# Designing a minibinder for a MoaD/ThiS family protein

The target is a MoaD/ThiS family protein from Rhodobacterales.

Target sequence: MVKVNLWSSLTRFTDGERAVEIEAGTVAEILDGLTAAYPGLGPILDSGVSVVIDGEIATGRHTPVTPESEVFLMQRLKGG

Starting binder: SPDDFSSGRLSRVMIDHLERYYDDILEMREEGYSNEELVELAEDGEESADYLENAGKRQGASEEFIRRAKELKEKYRRLRKEIAAQ

Folding the sequences together gives this model.
């Protein structure tokens, strides 16, 4: 299980939980697992999050994760 | 590097993200987003910066990282109050 920390803007879709555990080995699996558990996150995850793993922005959906990874989802806003 | 103020899993990337997030809120306000939406986003920024300040203190991040996180938190707090007063 990978612990996924959510910025507060996303917690309105997770019933207030700031951390969710997801069985995943990649960023893609994290995002798919979150959408399956909390369907309201789906549209936001498709268009508007940055995934930060151990202090670095993930560069793609195949980026690996482990149970030791510290994962944050940060909402990107659509500027302009 | 002497400018690297990350410690462990915290990094400048997260501070940079919050600085951009702040500017994005200002752009959305100019675009006519509702005050209700903007206040919620400013609250999110404030809470995120508070998290970085506290996590930085726990993980031994540089004084500069902690200071920037605290300054961002106060900046977001002022923005939230400003929008809420409109």
């Amino acid at each position: 299980m990978v612990k996924v920390n959510l910025w507060s803007s996303l917690t309105r879709f997770t019933d207030g939980e700031r951390a969710v555990e997801i069985e995943a080995g990649t960023v893609a699996e994290i995002l798919d697992g979150l959408t399956a558990a909390y369907p309201g996150l789906g549209p936001i995850l498709d268009s508007g999050v940055s995934v930060v793993i151990d202090g670095e922005i993930a560069t793609g959906r195949h980026t690996p994760v482990t149970p030791e990874s510290e994962v944050f989802l940060m909402q990107r806003l659509k500027g302009g | 590097s002497p400018d690297d103020f990350s410690s462990g899993r915290l990094s400048r990337v997260m501070i940079d993200h919050l600085e951009r997030y702040y500017d994005d809120i200002l752009e959305m306000r100019e675009e006519g987003y509702s005050n209700e939406e903007l206040v919620e986003l400013a609250e999110d920024g404030e809470e995120s910066a508070d998290y970085l300040e506290n996590a930085g203190k726990r993980q031994g991040a540089s004084e500069e990282f902690i200071r920037r996180a605290k300054e961002l938190k106060e900046k977001y707090r002022r923005l939230r109050k400003e929008i809420a007063a409109q």

All structures here are computed, and every binding outcome is judged from them rather than measured.

## Step 1

What does replacing E with F at position 27, in the binder's first helix, do?

Prediction: The modelled interaction gets weaker. E27 has no steady contact with the target, and with F27 the binder cannot be placed reliably, so the contacts offer no explanation. The starting design remains the reference, the best design so far.

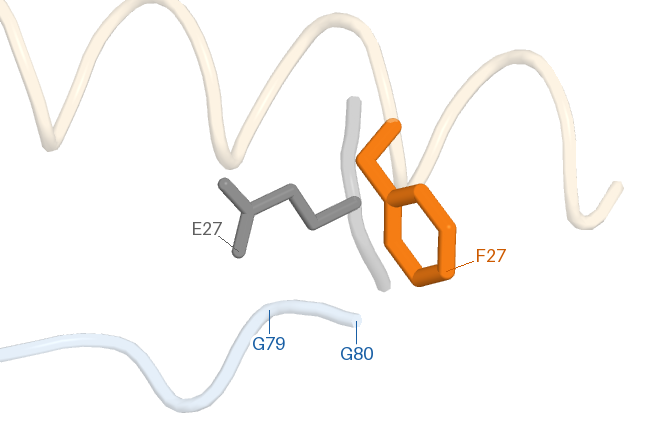
E to F at position 27 near target G79 and G80, with the old side chain gray, the new one orange and target residues blue. These views use one predicted model apiece and draw its polar contacts as dashes; the text counts only contacts that most of the models share.

## Step 2

What about R to K at position 9, in the binder's opening loop, with E to D at position 47, in its second helix?

Prediction: The pair is expected to help. Like R9, K9 lies against target D54 and E70, but it adds a salt bridge to D54 and hydrogen bonds to the backbone of G55 and E68. D47 keeps the hydrogen bond to target S8. Lysine may fit this acidic patch better, though neither replacement is tested alone. Both enter the reference.

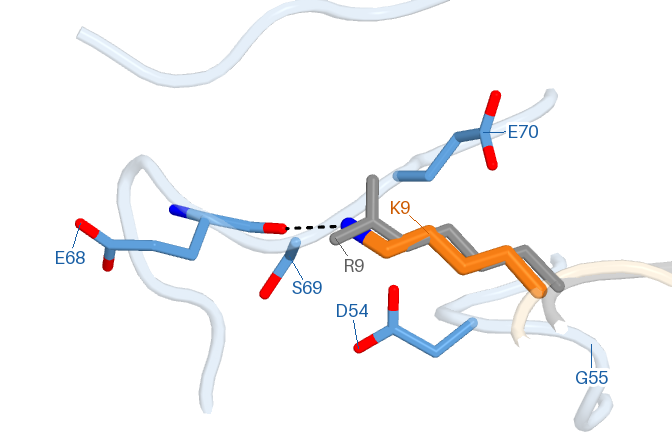
R to K at position 9, with target D54, G55, E68 and E70.

## Step 3

How does the binder fare with D to E at position 44 and S to A at position 48, both in the second helix?

Prediction: It is predicted to bind worse. D44 rests on target W7 and hydrogen-bonds to S9; the longer E44 trades these contacts for a salt bridge with R12, while still touching S9. A48 settles against W7, which S48 only grazes. The binder shifts, perhaps at a cost the salt bridge cannot repay. Neither replacement is kept.

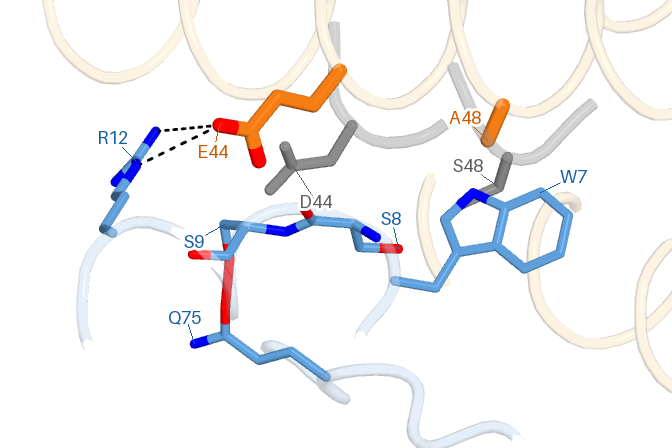
D to E at position 44 and S to A at position 48, with target W7, S9 and R12.

## Step 4

And D to N at position 44 on its own?

Prediction: This is expected to hurt. The uncharged amide hydrogen-bonds to target W7, S9 and Q75, where D44 bonds only to S9. However, the binder moves, and its H17 loses contact with target L77 and the Q75 backbone, which may outweigh the local gain. The reference keeps D44.

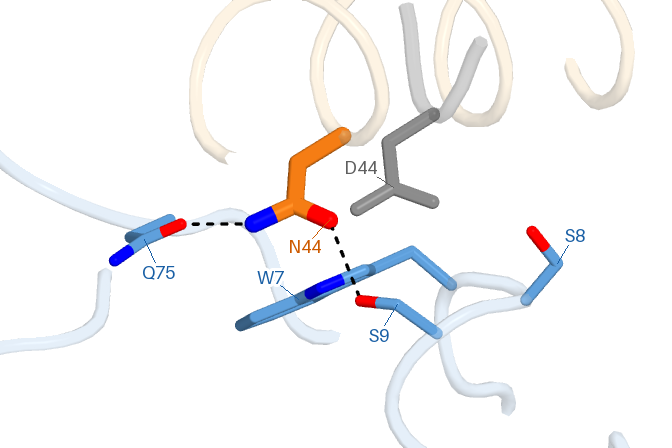
D to N at position 44, with target W7, S9 and Q75.

## Step 5

What follows from L to Y at loop position 10 and Y to Q at position 51 in the second helix?

Prediction: The modelled interaction gets stronger. L10 has no lasting contact, whereas Y10 lies against target F72 and hydrogen-bonds to E70. Q51 keeps its predecessor's contact with F72 and adds a hydrogen bond to the target's L6 backbone. Both side chains can combine packing with a polar bond, so either may contribute. The reference takes both.

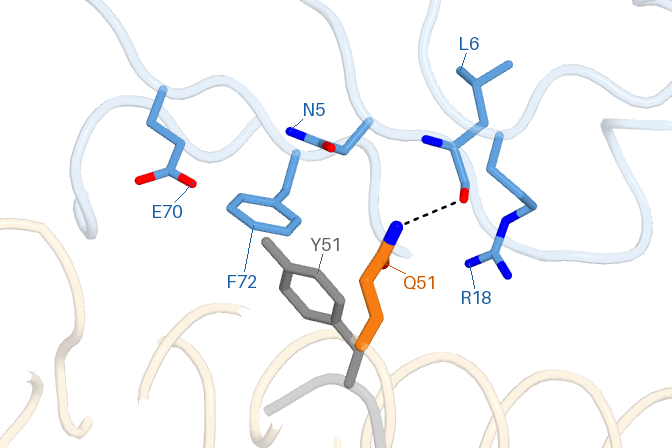
Y to Q at position 51, with target L6 and F72.

## Step 6

What happens with E to L at position 27 and D to Q at position 44?

Prediction: The design is predicted to bind much worse. In the reference, E27 touches target K78, and D44 holds W7 and S9. The variant has no dependable bound arrangement, so the loss cannot be traced to a particular contact or replacement. Both are dropped.

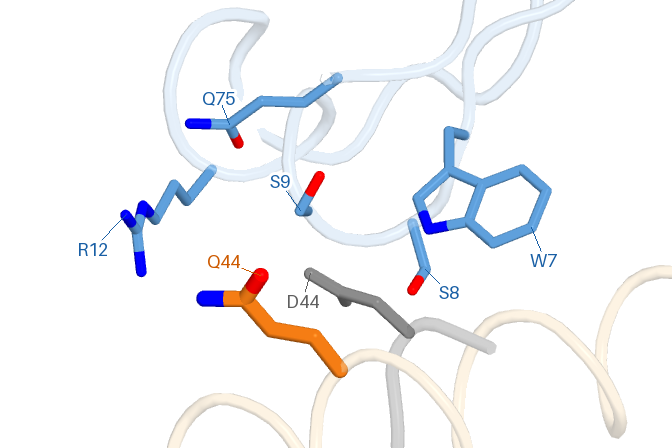
D to Q at position 44, with target W7, S8 and S9.

## Step 7

How does H to L at position 17, in the first helix, turn out?

Prediction: It is predicted to be strongly deleterious. H17 sits against target M74 and L77 and hydrogen-bonds to the Q75 backbone. L17 touches S50 and M74, but its side chain cannot hydrogen-bond, and the binder shifts. A polar group may help position this helix. H17 stays.

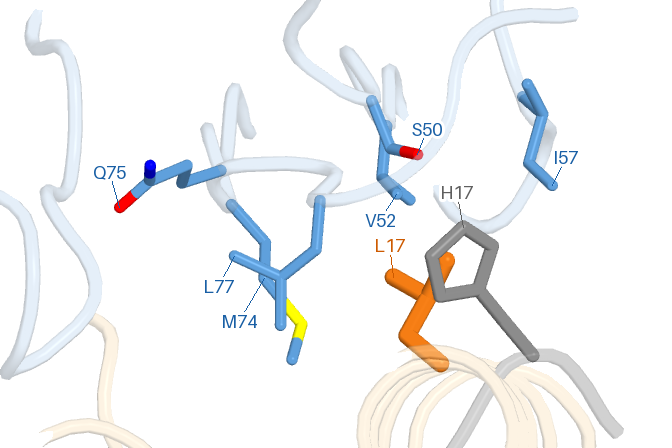
H to L at position 17, with target S50, M74, Q75 and L77.

## Step 8

What is the effect of E to D at position 40, in the second helix?

Prediction: The replacement is predicted to be neutral. E40 only brushes target R12, and the shorter D40 makes no steady contact, so there is probably little to lose in this design. The reference is unchanged.

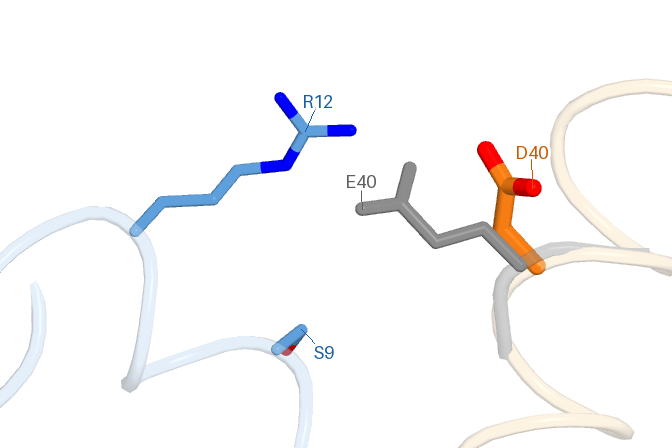
E to D at position 40, with target S9 and R12.

## Step 9

What does D to N at position 44 do now that the binder has Y10 and Q51?

Prediction: This time it is expected to help. N44 keeps the contact with target W7 and a hydrogen bond to S9, and adds one to Q75; an amide can donate as well as accept. In the loop, binder Y10 takes over the backbone bond to target G55 from K9, which also loses its D54 salt bridge. Unlike in step 4, the binder does not shift overall, suggesting that the value of N44 depends on the surrounding design. It joins the reference.

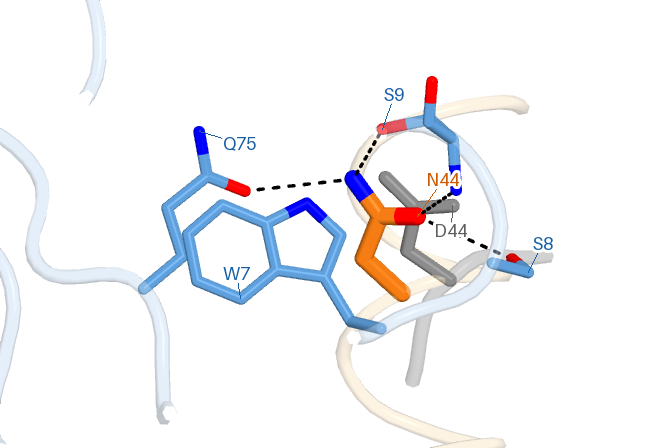
D to N at position 44, with target W7, S9 and Q75.

## Step 10

What about L to I at position 18, in the first helix, with N to I at position 44?

Prediction: The modelled interaction gets far weaker, and no reliable complex emerges. In the reference, L18 rests on target M74, and N44 hydrogen-bonds to S9 and Q75. An isoleucine side chain cannot make those bonds, a plausible cause, although I18 may also contribute. Neither is retained.

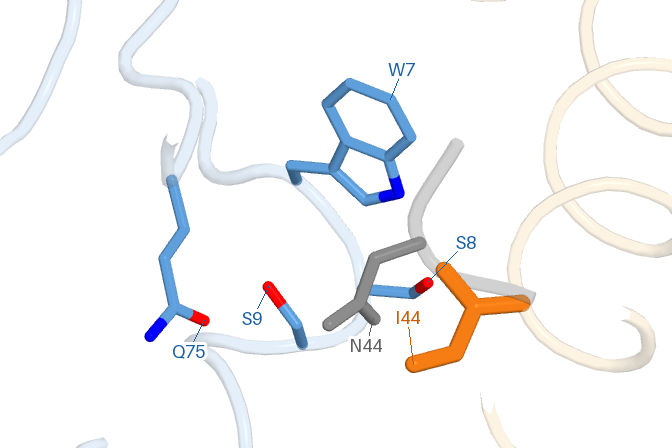
N to I at position 44, with target W7, S9 and Q75.

## Step 11

How does the design respond to Q to K at position 59, in the second helix?

Prediction: It is predicted to bind better. Both side chains only skim target E70, so direct contacts do not explain the gain. A positive charge near that acid may provide longer-range attraction. K59 is carried forward.

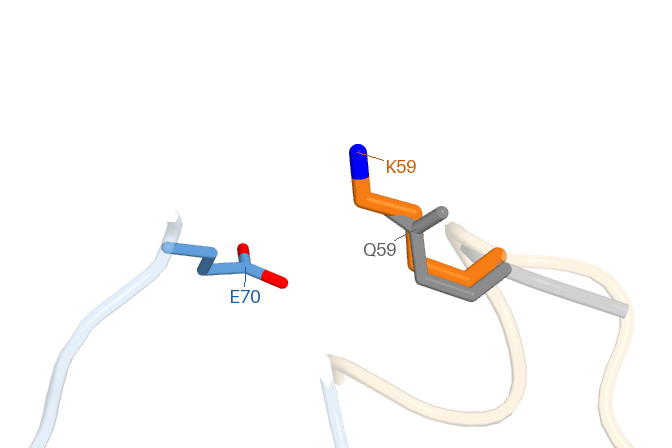
Q to K at position 59, with target E70.

## Step 12

What comes of S to Q at position 48?

Prediction: Little change in binding is expected. S48 hardly reaches target L73 and M74, while the longer Q48 lies against W7 and M74 and hydrogen-bonds to the Q75 backbone. Meanwhile binder M28 loses touch with target K78. Added contacts need not bring a net gain, and S48 remains.

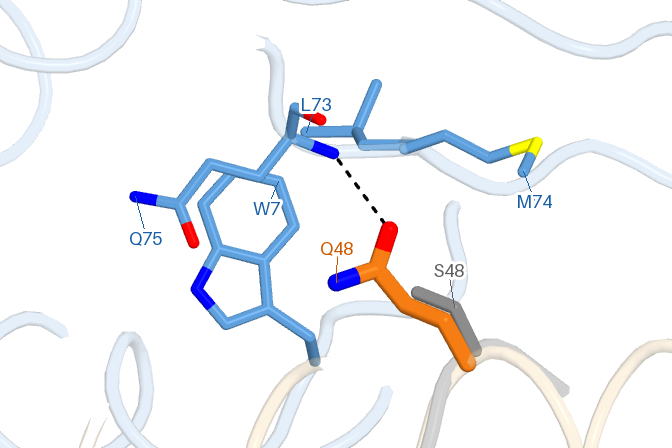
S to Q at position 48, with target W7, M74 and Q75.

## Step 13

What do E to K at position 40 and L to V at position 52, both in the second helix, do together?

Prediction: They are expected to hurt badly. By now E40 hydrogen-bonds to target S9 and forms a salt bridge with R12; K40 instead puts a positive charge beside that arginine. L52 spans target F72 and M74, but the smaller V52 reaches only F72. Repulsion and poorer packing could both matter. The reference takes neither.

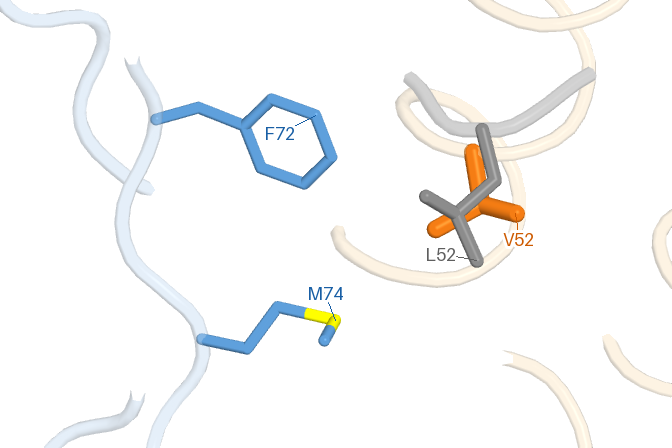
L to V at position 52, with target F72 and M74.

## Step 14

What about H to R at position 17 with L to Q at position 41, in the second helix?

Prediction: The combination is predicted to be neutral. H17 now hydrogen-bonds to target S50 and touches I57, M74 and R76; R17 keeps only I57. Q41 preserves the leucine's contact with target L77 and adds a hydrogen bond to Q75. A loss and a gain may cancel, though the pair cannot establish that. The reference stands.

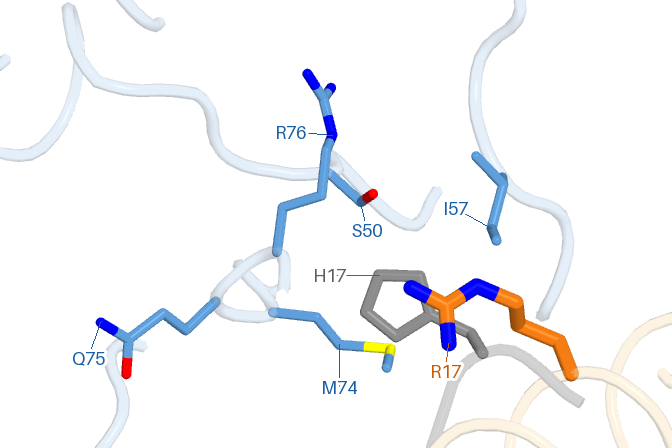
H to R at position 17, with target S50, I57, M74 and R76.

## Step 15

How does D to Q at position 47 fare?

Prediction: The binder is predicted to bind worse. D47 touches target S8 and forms a salt bridge with R18. Q47 lies against W7 and R18 but has no charge to pair with the arginine, the likely reason for the loss. D47 is retained.

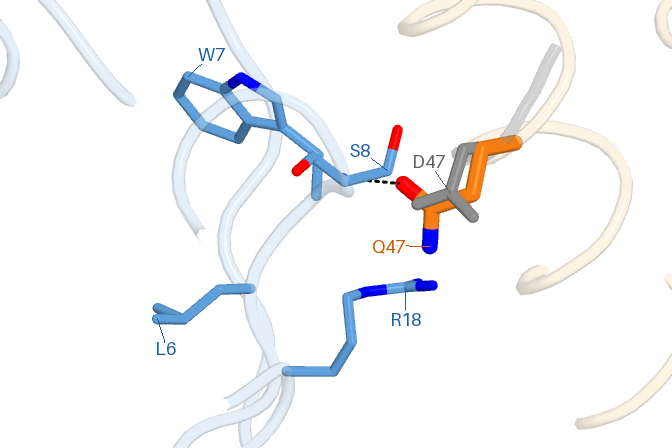
D to Q at position 47, with target W7, S8 and R18.

## Step 16

What does K to N at position 9 do?

Prediction: The modelled interaction gets much weaker. K9 lies along target E56, whereas the shorter, uncharged N9 only grazes D54, G55 and E56. This acidic loop seems to favor a long, positive side chain. Binder H17 also loses its hydrogen bond to target S50. K9 stays.

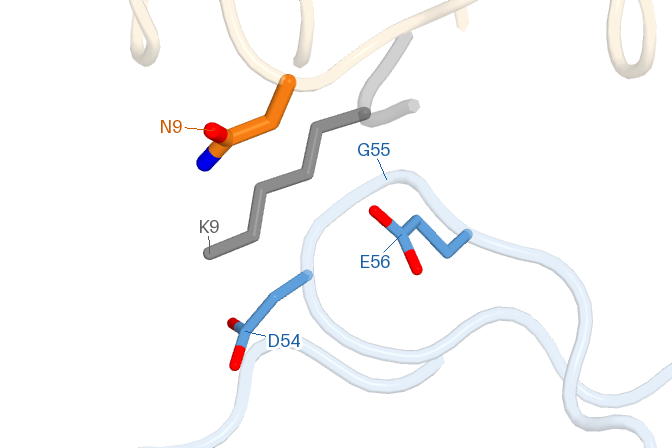
K to N at position 9, with target D54, G55 and E56.

## Step 17

What follows from Y to H at position 10 and A to S at position 55, in the second helix?

Prediction: The pair is predicted to be deleterious. H10 keeps the backbone bond to target G55 but loses the tyrosine's contact with D54 and hydrogen bond to E70. Binder S55 bonds to E70, which A55 scarcely touches. That may not compensate for the tyrosine's reach, though the effects cannot be separated. Both are discarded.

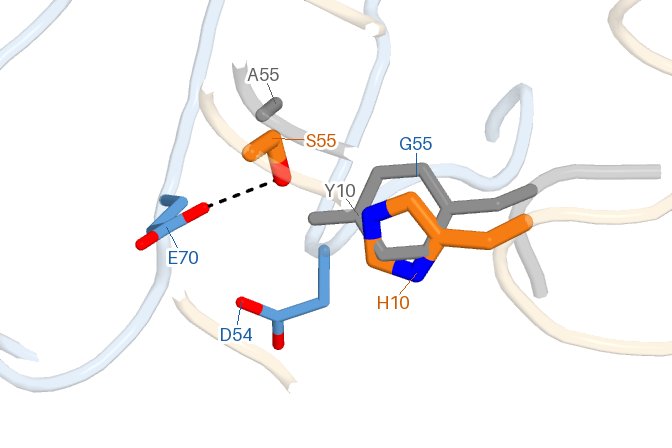
Y to H at position 10 and A to S at position 55, with target D54, G55 and E70.

## Step 18

And L to Q at position 18?

Prediction: This is expected to hurt. Both side chains rest on target M74, so the contact survives, but a polar amide probably suits the oily methionine less well. The reference keeps L18.

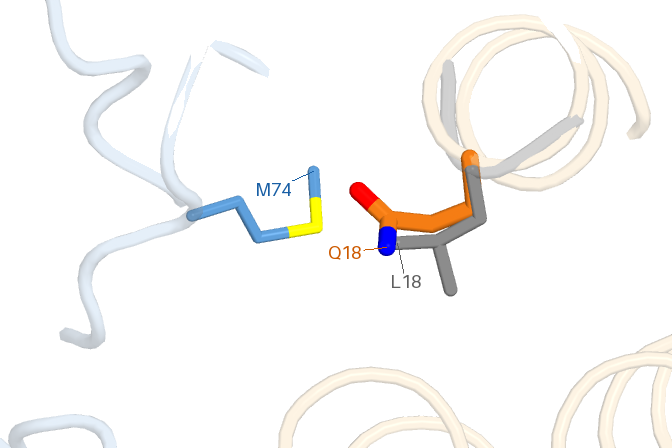
L to Q at position 18, with target M74.

## Step 19

What is the effect of M to I at position 14, in the first helix?

Prediction: The replacement is predicted to be beneficial. M14 touches target V52, G55, I57 and F72, while I14 touches only G55 and I57. Elsewhere, binder V13 gains contact with target I57, and Q51 with F72 and the L6 backbone. The compact isoleucine may let other residues seat better. It enters the reference.

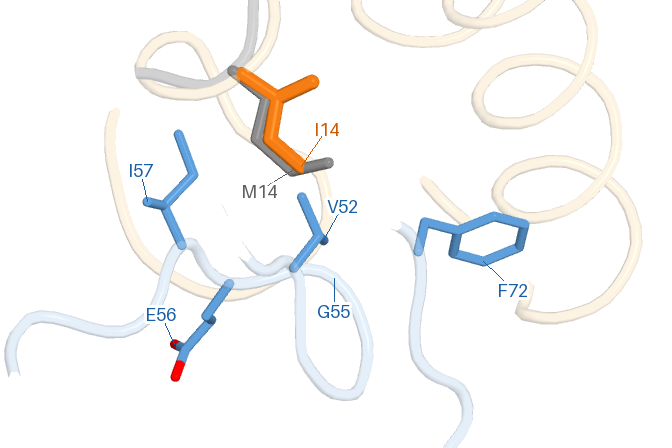
M to I at position 14, with target V52, G55, I57 and F72.

## The final design

The design from step 19 is the best overall. It carries K9, Y10, I14, N44, D47, Q51 and K59, has a confidently modelled interface, and is predicted to bind far better than the start.

Final binder: SPDDFSSGKYSRVIIDHLERYYDDILEMREEGYSNEELVELAENGEDSADQLENAGKRKGASEEFIRRAKELKEKYRRLRKEIAAQ

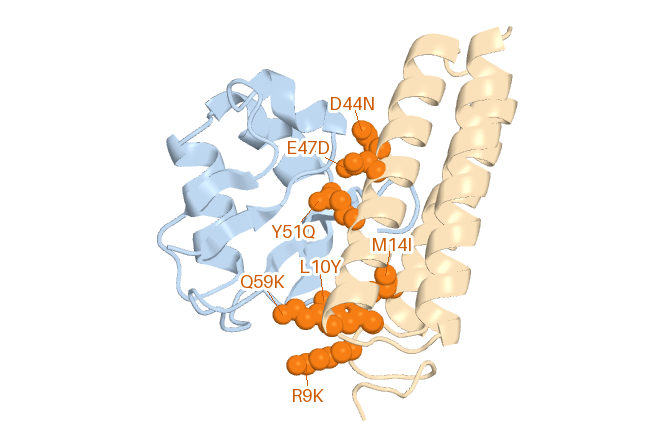
The whole final complex, with the target pale blue, the binder pale orange and side chains that differ from the start as orange spheres.

## What does this target want from a binder?

The predictions favor nonpolar side chains over the target's hydrophobic surface: binder V13 and I14 on I57, L18 on M74, and L52 on F72. Binder Y21, M28 and L41 cover target L77.

Around that surface they favor well-placed hydrogen bonds: binder Y10 to target G55 and E70, H17 to S50, Q51 to the L6 backbone, and N44 to S8, S9 and Q75. The advantage of N44 appears only once Y10 and Q51 are present.

They also favor complementary charges, with lysines at binder positions 9 and 59 near target E56 and E70, and acids at 40 and 47 facing target R12 and R18.

The single replacements to avoid are asparagine at 9, leucine at 17, glutamine at 18 or 47, and phenylalanine at 27. Lysine at 40, valine at 52, and glutamate, glutamine or isoleucine at 44 also appear in designs predicted to bind worse, but only alongside another replacement, so their individual effects remain uncertain.